# Pairing a minibinder with the edge of YhbH

Along one side of the bacterial sigma 54 modulation protein YhbH, the N-terminal β-strand runs beside a helix. This surface offers backbone hydrogen bonds, a few hydrophobic side chains and a border of polar ones, and a 67-residue minibinder is designed to cover it.

Target sequence: MDVHIEAKNVTLLPNWEEKINEEIAKIQRHFPDLIHHLRFELIGTKHHRLGYVEIHIVASVPGETIVVKRKGERVQLLLVECFDKLDRQIREYNRRRQGIIKSHEMHPVGSIKRIFREEGYGFLEGADGEEIYFQQSAVKTIPFKDLEVGDLVRYEGEQREKGPQAIWIKPAR

Starting binder: MEPDRTATITIRERNDPDGTTATATASVEIDRDGRTRRRTAEATARGDDSSARARAMRRARDRLDRQ

Co-folded model of the target and the binder:
């Protein structure tokens, strides 16, 4: 993980630097090999009369960037608040990511093989090469008329008396 | 009229079988009257993840301050 620490118009005191390193190490232990790049900015203001500072944290993770921004007067407290918020946002990111992975693992991908548009049904080739029947009502997230032969779909199949049938299908992406 | 001052520390870490090596690059940039002056120093340290980084940062800052 690459780390970038920046202080603009404010001196980074040694005890603040030590706290930042402790919090970064904690994040790395909680989420090993997740963050590619971590940017930390401490920003003083030229016009602050109350000793306000800003903290910006930007964490680069697979597929997105997580941003935390906070203002405050007490840097040690602000550091804790920012890194706690970062931890929470990374946990939420992981929940979304794990949900996507489970969806892929539990539901196979097939391709649309035939569509009988006027009759309101079609067939897809399943992940294992079997032909699976589906009705128009099984098509989710898009209109049935928008399906085309060759489209990749996720599906849940079940065996029926007349052969395998999809309970639902939806675009794979 | 007051100059903008930016202090930056960038750390790259490399894990070896014997431990972590961290390289810190510390810089100070002063922007005054449309001109930018910059000083830079670099240091390397070994340790575990957090101690290597902290040592490298301290050494780089100390070298920068002595320029």
């Amino acid at each position: 993980m690459d780390v970038h620490i920046e202080a603009k118009n404010v001196t980074l005191l040694p005890n603040w630097e030590e706290k930042i390193n402790e919090e970064i190490a904690k994040i790395q232990r909680h989420f090993p090999d997740l963050i590619h790049h971590l940017r930390f900015e401490l920003i003083g203001t030229k016009h602050h009369r109350l000793g306000y500072v800003e903290i910006h944290i930007v964490a680069s993770v697979p597929g997105e960037t997580i941003v935390v921004k906070r203002k405050g007067e007490r840097v040690q407290l602000l550091l804790v608040e920012c890194f706690d918020k970062l931890d929470r946002q990374i946990r939420e990111y992981n929940r979304r990511r794990q949900g996507i992975i489970k969806s892929h693992e539990m539901h196979p991908v097939g391709s649309i093989k035939r569509i009988f548009r006027e009759e309101g049904y079609g067939f897809l080739e399943g992940a294992d090469g079997e032909e699976i029947y589906f009705q128009q009502s099984a098509v989710k997230t898009i209109p049935f008329k928008d399906l085309e032969v060759g489209d990749l779909v996720r599906y849940e199949g079940e065996q029926r008396e007349k052969g395998p049938q999809a309970i639902w299908i939806k675009p794979a992406r | 009229m007051e100059p903008d001052r930016t202090a930056t520390i960038t750390i790259r870490e490399r894990n070896d079988p014997d431990g972590t090596t961290a390289t810190a690059t510390a810089s100070v940039e002063i922007d005054r009257d449309g001109r930018t002056r910059r000083r830079t120093a670099e240091a390397t340290a070994r340790g575990d993840d957090s101690s290597a980084r902290a040592r490298a940062m301290r050494r780089a800052r100390d070298r920068l301050d002595r320029q």

All structures and binding changes here are computed predictions, not laboratory measurements.

At the start, A7, I9 and I11 in the binder's first strand pair backbone to backbone with target A7, I5 and V3. The binder's helix sets R53, M57 and R61 against the target's helix. Each variant is made from, and compared with, the best design so far, called the template.

## Helix against helix

Binder R53 hydrogen-bonds to target N21 and Q28 and rests on I24. After R53M, the binder is predicted to bind far more loosely. Methionine keeps the I24 contact but loses both hydrogen bonds, suggesting that arginine's polar tip matters in this template.

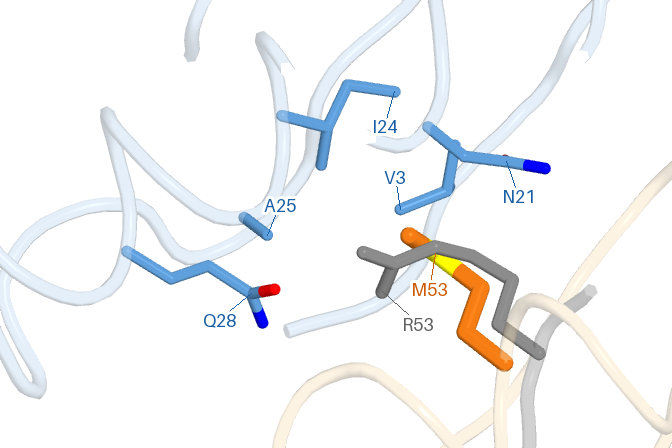
R53M near target N21, I24 and Q28, with the old side chain gray, the new one orange and target residues blue. Dashes in these pictures mark polar contacts in a single prediction; only those that persist from model to model count as bonds in the text.

R53L replaces the same arginine with a branched hydrocarbon. It produces a large predicted loss in binding, with no reliable placement on the target. Leucine's inability to hydrogen-bond with target N21 and Q28 is a likely cause.

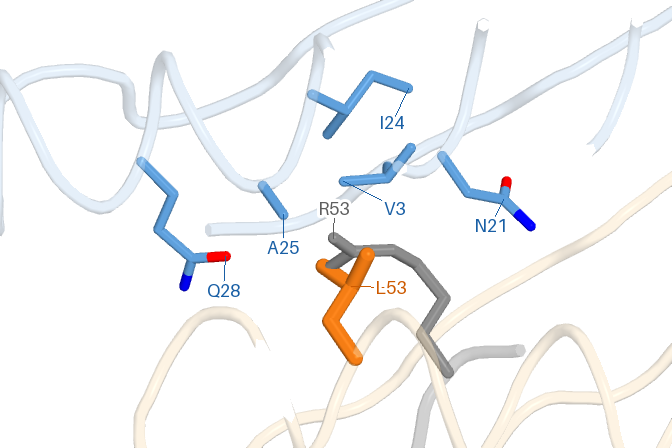
R53L beside target N21, I24 and Q28.

## Along the paired strands

The next variant combines E2D, D4E, A7G and E13Q. Binder E2 and D4 engage target K46, A7 pairs with the target strand, and E13 grazes target M1 and Q28. This binder should bind much less avidly than the template, and its position is uncertain. Glycine may loosen the strand, but no single substitution can be blamed.

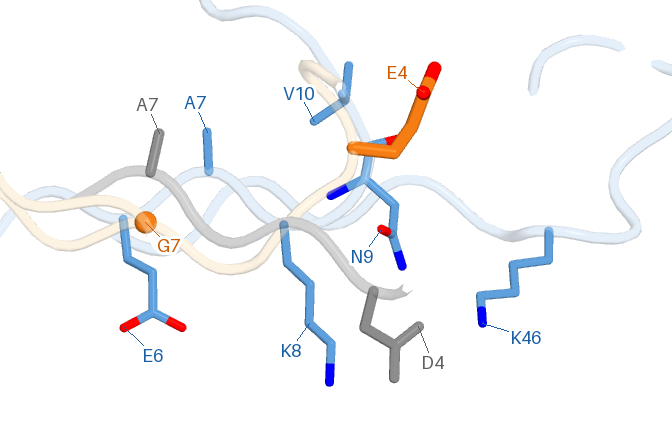
A7G and D4E, overlaid on the template's pose, near target A7, N9 and K46.

Binder A7 holds target A7 through its backbone. Following A7K alone, the target is expected to be bound far worse, and no dependable complex emerges. Lysine has the same backbone groups, so its long, charged side chain is probably the difficulty.

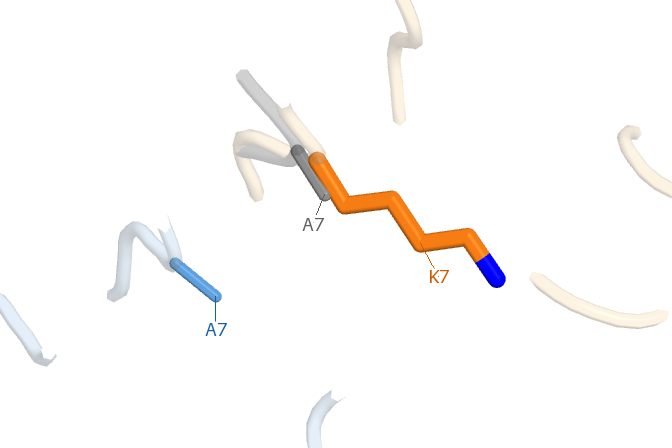
A7K opposite target A7.

E13P changes the strand's far end, where glutamate only brushes target M1 and Q28. The prediction is an improvement. Proline lies against target M1, and binder D49 gains a hydrogen bond to target Q28. A nonpolar residue may suit this corner better than an acid. E13P joins the template.

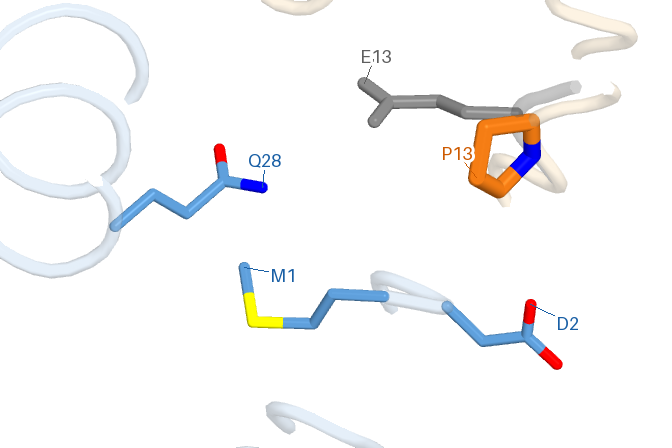
E13P with target M1, D2 and Q28.

## Across the strand and helix

E2Y, R53S, M57T and R61Y come together. Binder E2 now skims target K46, while R53 holds target N21, I24 and Q28. Binder M57 covers target I5, E17 and N21, and R61 forms a salt bridge with E17. After these substitutions, modelled binding is far looser, with no trustworthy pose. Replacing three helix contacts at once probably removes too much support.

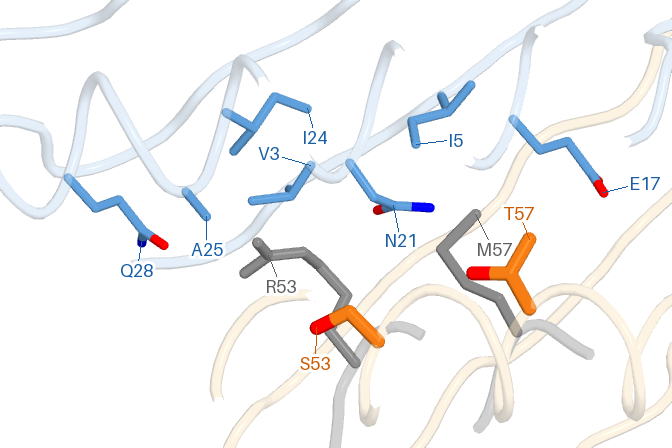
R53S and M57T among target I5, E17, N21, I24 and Q28.

Another variant carries M1N, T8S, T10D and A54R. Binder T10 hydrogen-bonds to target H4, whereas the other three positions make only glancing contacts. Introduced into the template, the set produces a predicted gain in binding.

Binder D10 both hydrogen-bonds to and presses against target H4, S8 meets target E6, and R12 settles on target D2. Neither N1 nor R54 finds a steady partner, and binder R53 leaves the target helix for the backbone of target M1. Aspartate is a plausible match for histidine, but the credit cannot be divided. All four substitutions are kept.

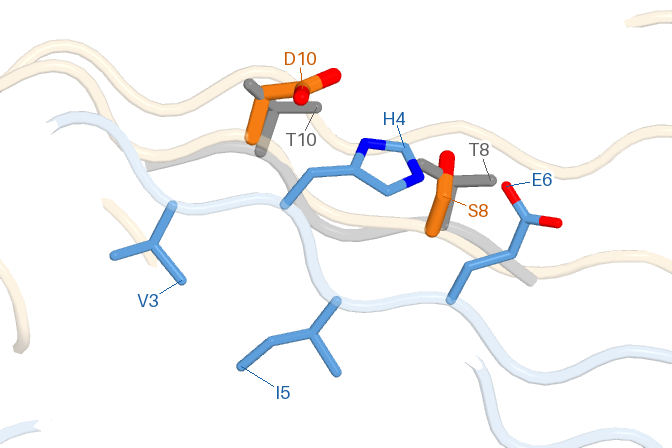
T8S and T10D across from target H4 and E6.

R12K and R53S alter the binder residues now touching target D2 and M1. This binder should bind about as avidly as the template, which stays unchanged. Lysine retains the D2 contact, and serine has no lasting partner. R53 may be dispensable here because it has already left the target helix.

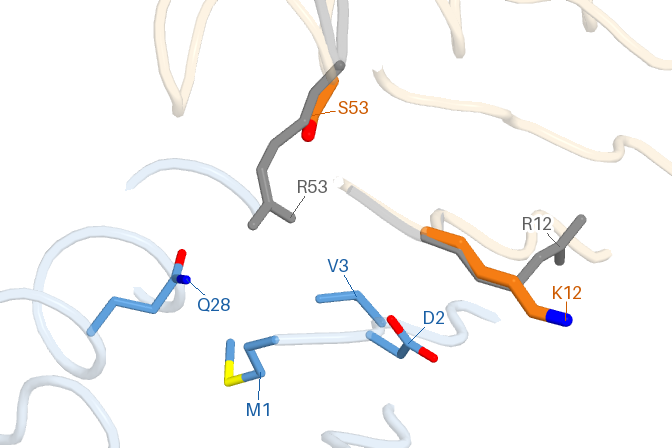
R12K and R53S near target M1, D2 and Q28.

## Side chains on the pairing strand

Binder S8 lies against target E6. Following S8F, the target is predicted to be bound far worse. The ring touches both H4 and E6 on the target, while binder E2 loses its backbone hydrogen bond to target K46. The bulk may shift the strand, so added contact need not help.

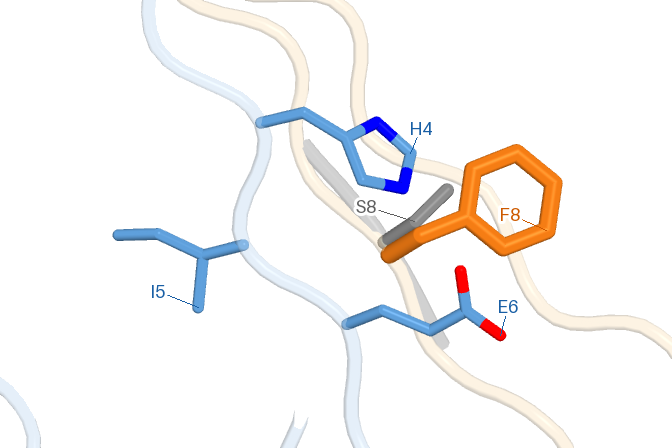
S8F over target H4, I5 and E6.

I11M changes a residue that both pairs with and leans on target V3. The computed verdict is an impairment. Both contacts survive, and binder D49 and R53 even gain hydrogen bonds to target Q28, so the contacts do not explain the loss. Isoleucine's stronger preference for strands might.

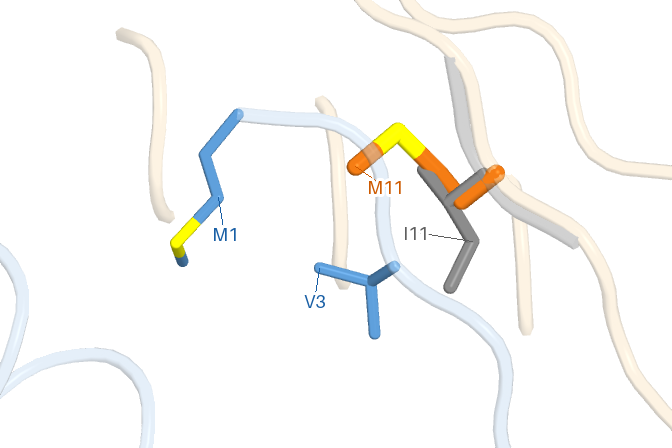
I11M beside target M1 and V3.

A7S adds a hydroxyl to the binder residue paired with target A7. After this substitution, the binder is expected to bind about as before. The backbone pairing persists, suggesting there is room for a small polar side chain. The template keeps alanine.

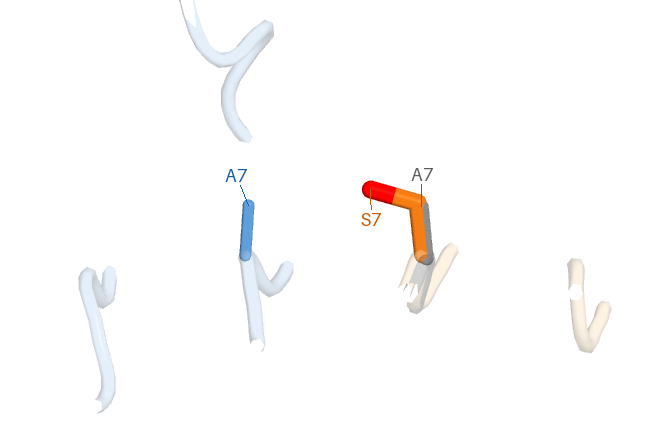
A7S opposite target A7.

P3N, D10E, R12P and R53T arrive as a group. Binder P3 brushes target N9 and K46, while D10, R12 and R53 contact target H4, D2 and M1, respectively. The group produces a large loss in predicted binding and no convincing pose. One suspect is proline at position 12, which could distort the strand right beside the paired I11.

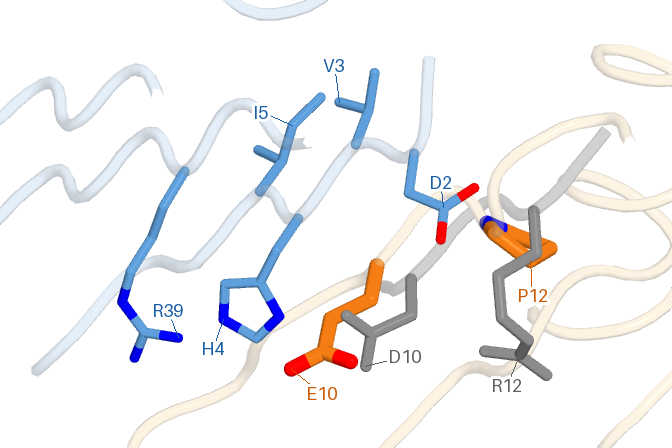
D10E and R12P, overlaid on the template's pose, near target D2, V3 and H4.

T6D, S8F, R12Y and P13M all fall on the strand, where binder T6 and S8 touch target E6, R12 touches target D2, and P13 touches target M1. This binder should bind far less avidly, and it cannot be placed with confidence. S8F is already harmful alone, and aspartate near target E6 may add repulsion.

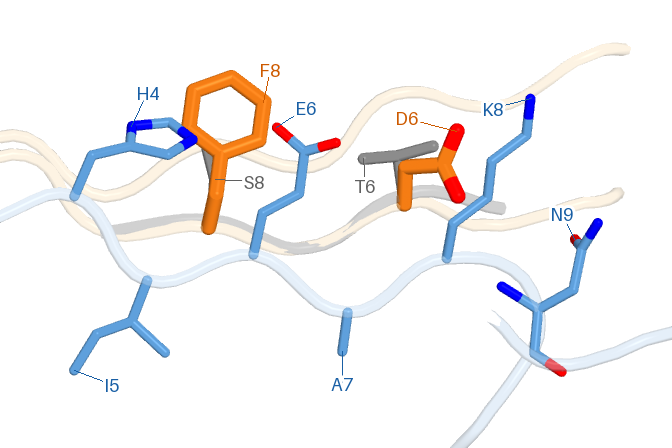
T6D and S8F, overlaid on the template's pose, near target H4, E6 and K8.

A7T and P13L change the binder residues that pair with target A7 and rest on target M1. Following both, the target is expected to be bound better than by the template.

Threonine preserves the pairing, and the backbone of L13 hydrogen-bonds to target D2. Binder R53 leaves target M1 to lie on V3 and I24 and hydrogen-bond to Q28. Threonine favors strands, and leucine restores the backbone NH that proline lacks, so either could contribute. Both enter the template.

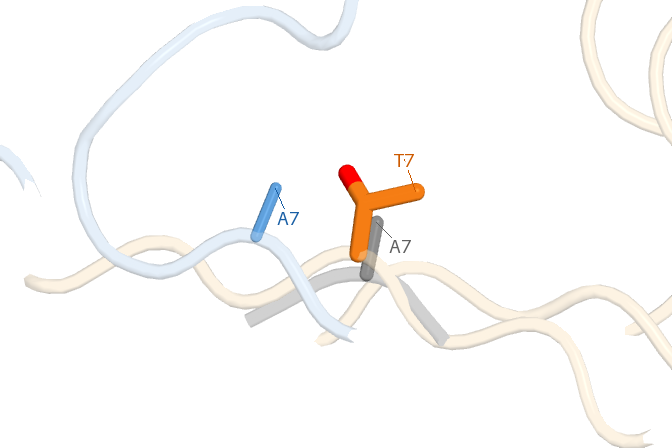
A7T opposite target A7.

## In and around the binder's helix

A43E, in the binder's third strand, and A52P, in its helix, replace alanines with no steady hold on the target. The prediction is a severe impairment. Neither new residue engages the target, but binder R53 loses contact with target I24. Proline next door may disturb the helix, although A43E could also be responsible.

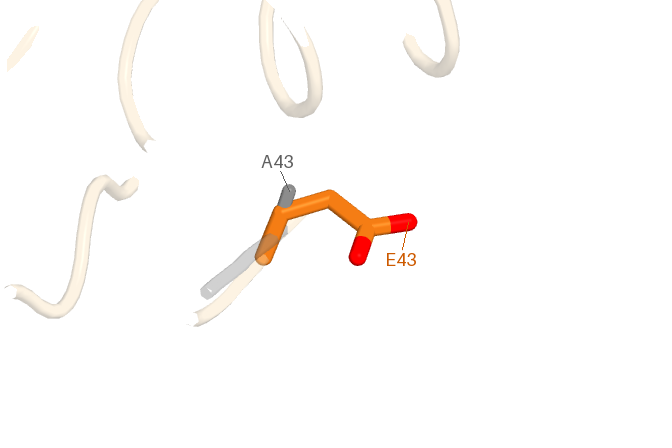
A43E, with no target residue near enough to draw.

R12M, L13Q, R53M and R54T change both strand and helix. Binder R12 and L13 contact target D2, R53 spans target V3, N21, I24 and Q28, and R54 now forms a salt bridge with target E18. After these substitutions, the binder is predicted to bind more loosely.

Binder Q13 and T54 hydrogen-bond to target Q28 and N21, respectively, M53 lies on target N21 and I24, and D49 reaches target A25 and R29. These contacts apparently fail to make up for the diminished contact with D2, the missing E18 salt bridge and the loss of R53's hydrogen bonds.

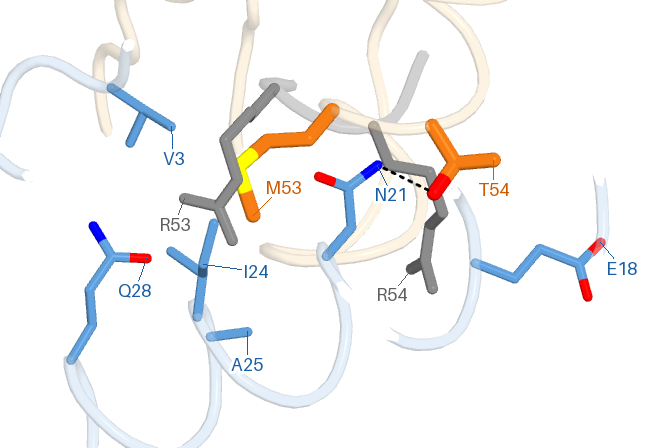
R53M and R54T near target E18, N21, I24 and Q28.

## What this surface wants

The best design carries M1N, A7T, T8S, T10D, E13L (by way of proline) and A54R. It has a confidently modelled interface and is predicted to bind far better than the starting binder.

Final sequence: NEPDRTTSIDIRLRNDPDGTTATATASVEIDRDGRTRRRTAEATARGDDSSARRRAMRRARDRLDRQ

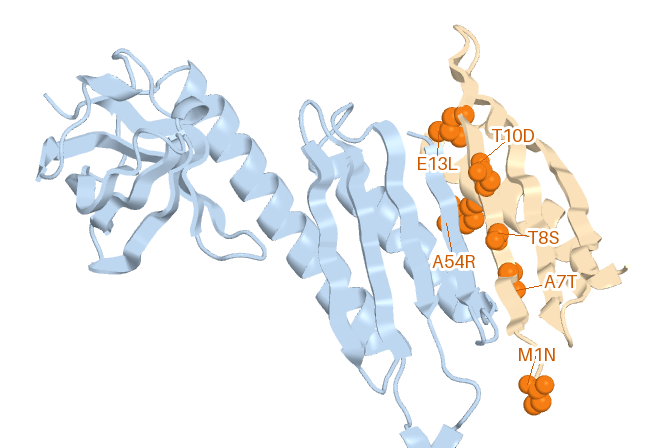
The final complex, with the target pale blue, the binder pale orange and side chains that differ from the start as orange spheres.

The predictions favor a regular binder strand, with positions 5, 7, 9 and 11 pairing to target N9, A7, I5 and V3. Position 7 suits a compact residue such as alanine, serine or threonine. Serine beats phenylalanine at 8, and isoleucine beats methionine at 11. In the best design, binder aspartates 4 and 10 meet target K46 and H4, while binder R12 and the backbone of L13 hold target D2.

On the binder's helix, the predictions favor arginine at 53 whenever it can reach target N21 and Q28 while lying across I24. The best design also keeps hydrophobic M57 over target I5 and sets positive R54 and R61 against target E18 and E17, though none of these three is tested alone.

The clearest things to avoid are lysine at binder position 7, a bulky ring at 8 and a purely hydrophobic side chain at 53. Glycine at 7 and proline at 12 or 52 are also suspect, but that evidence comes only from combined substitutions.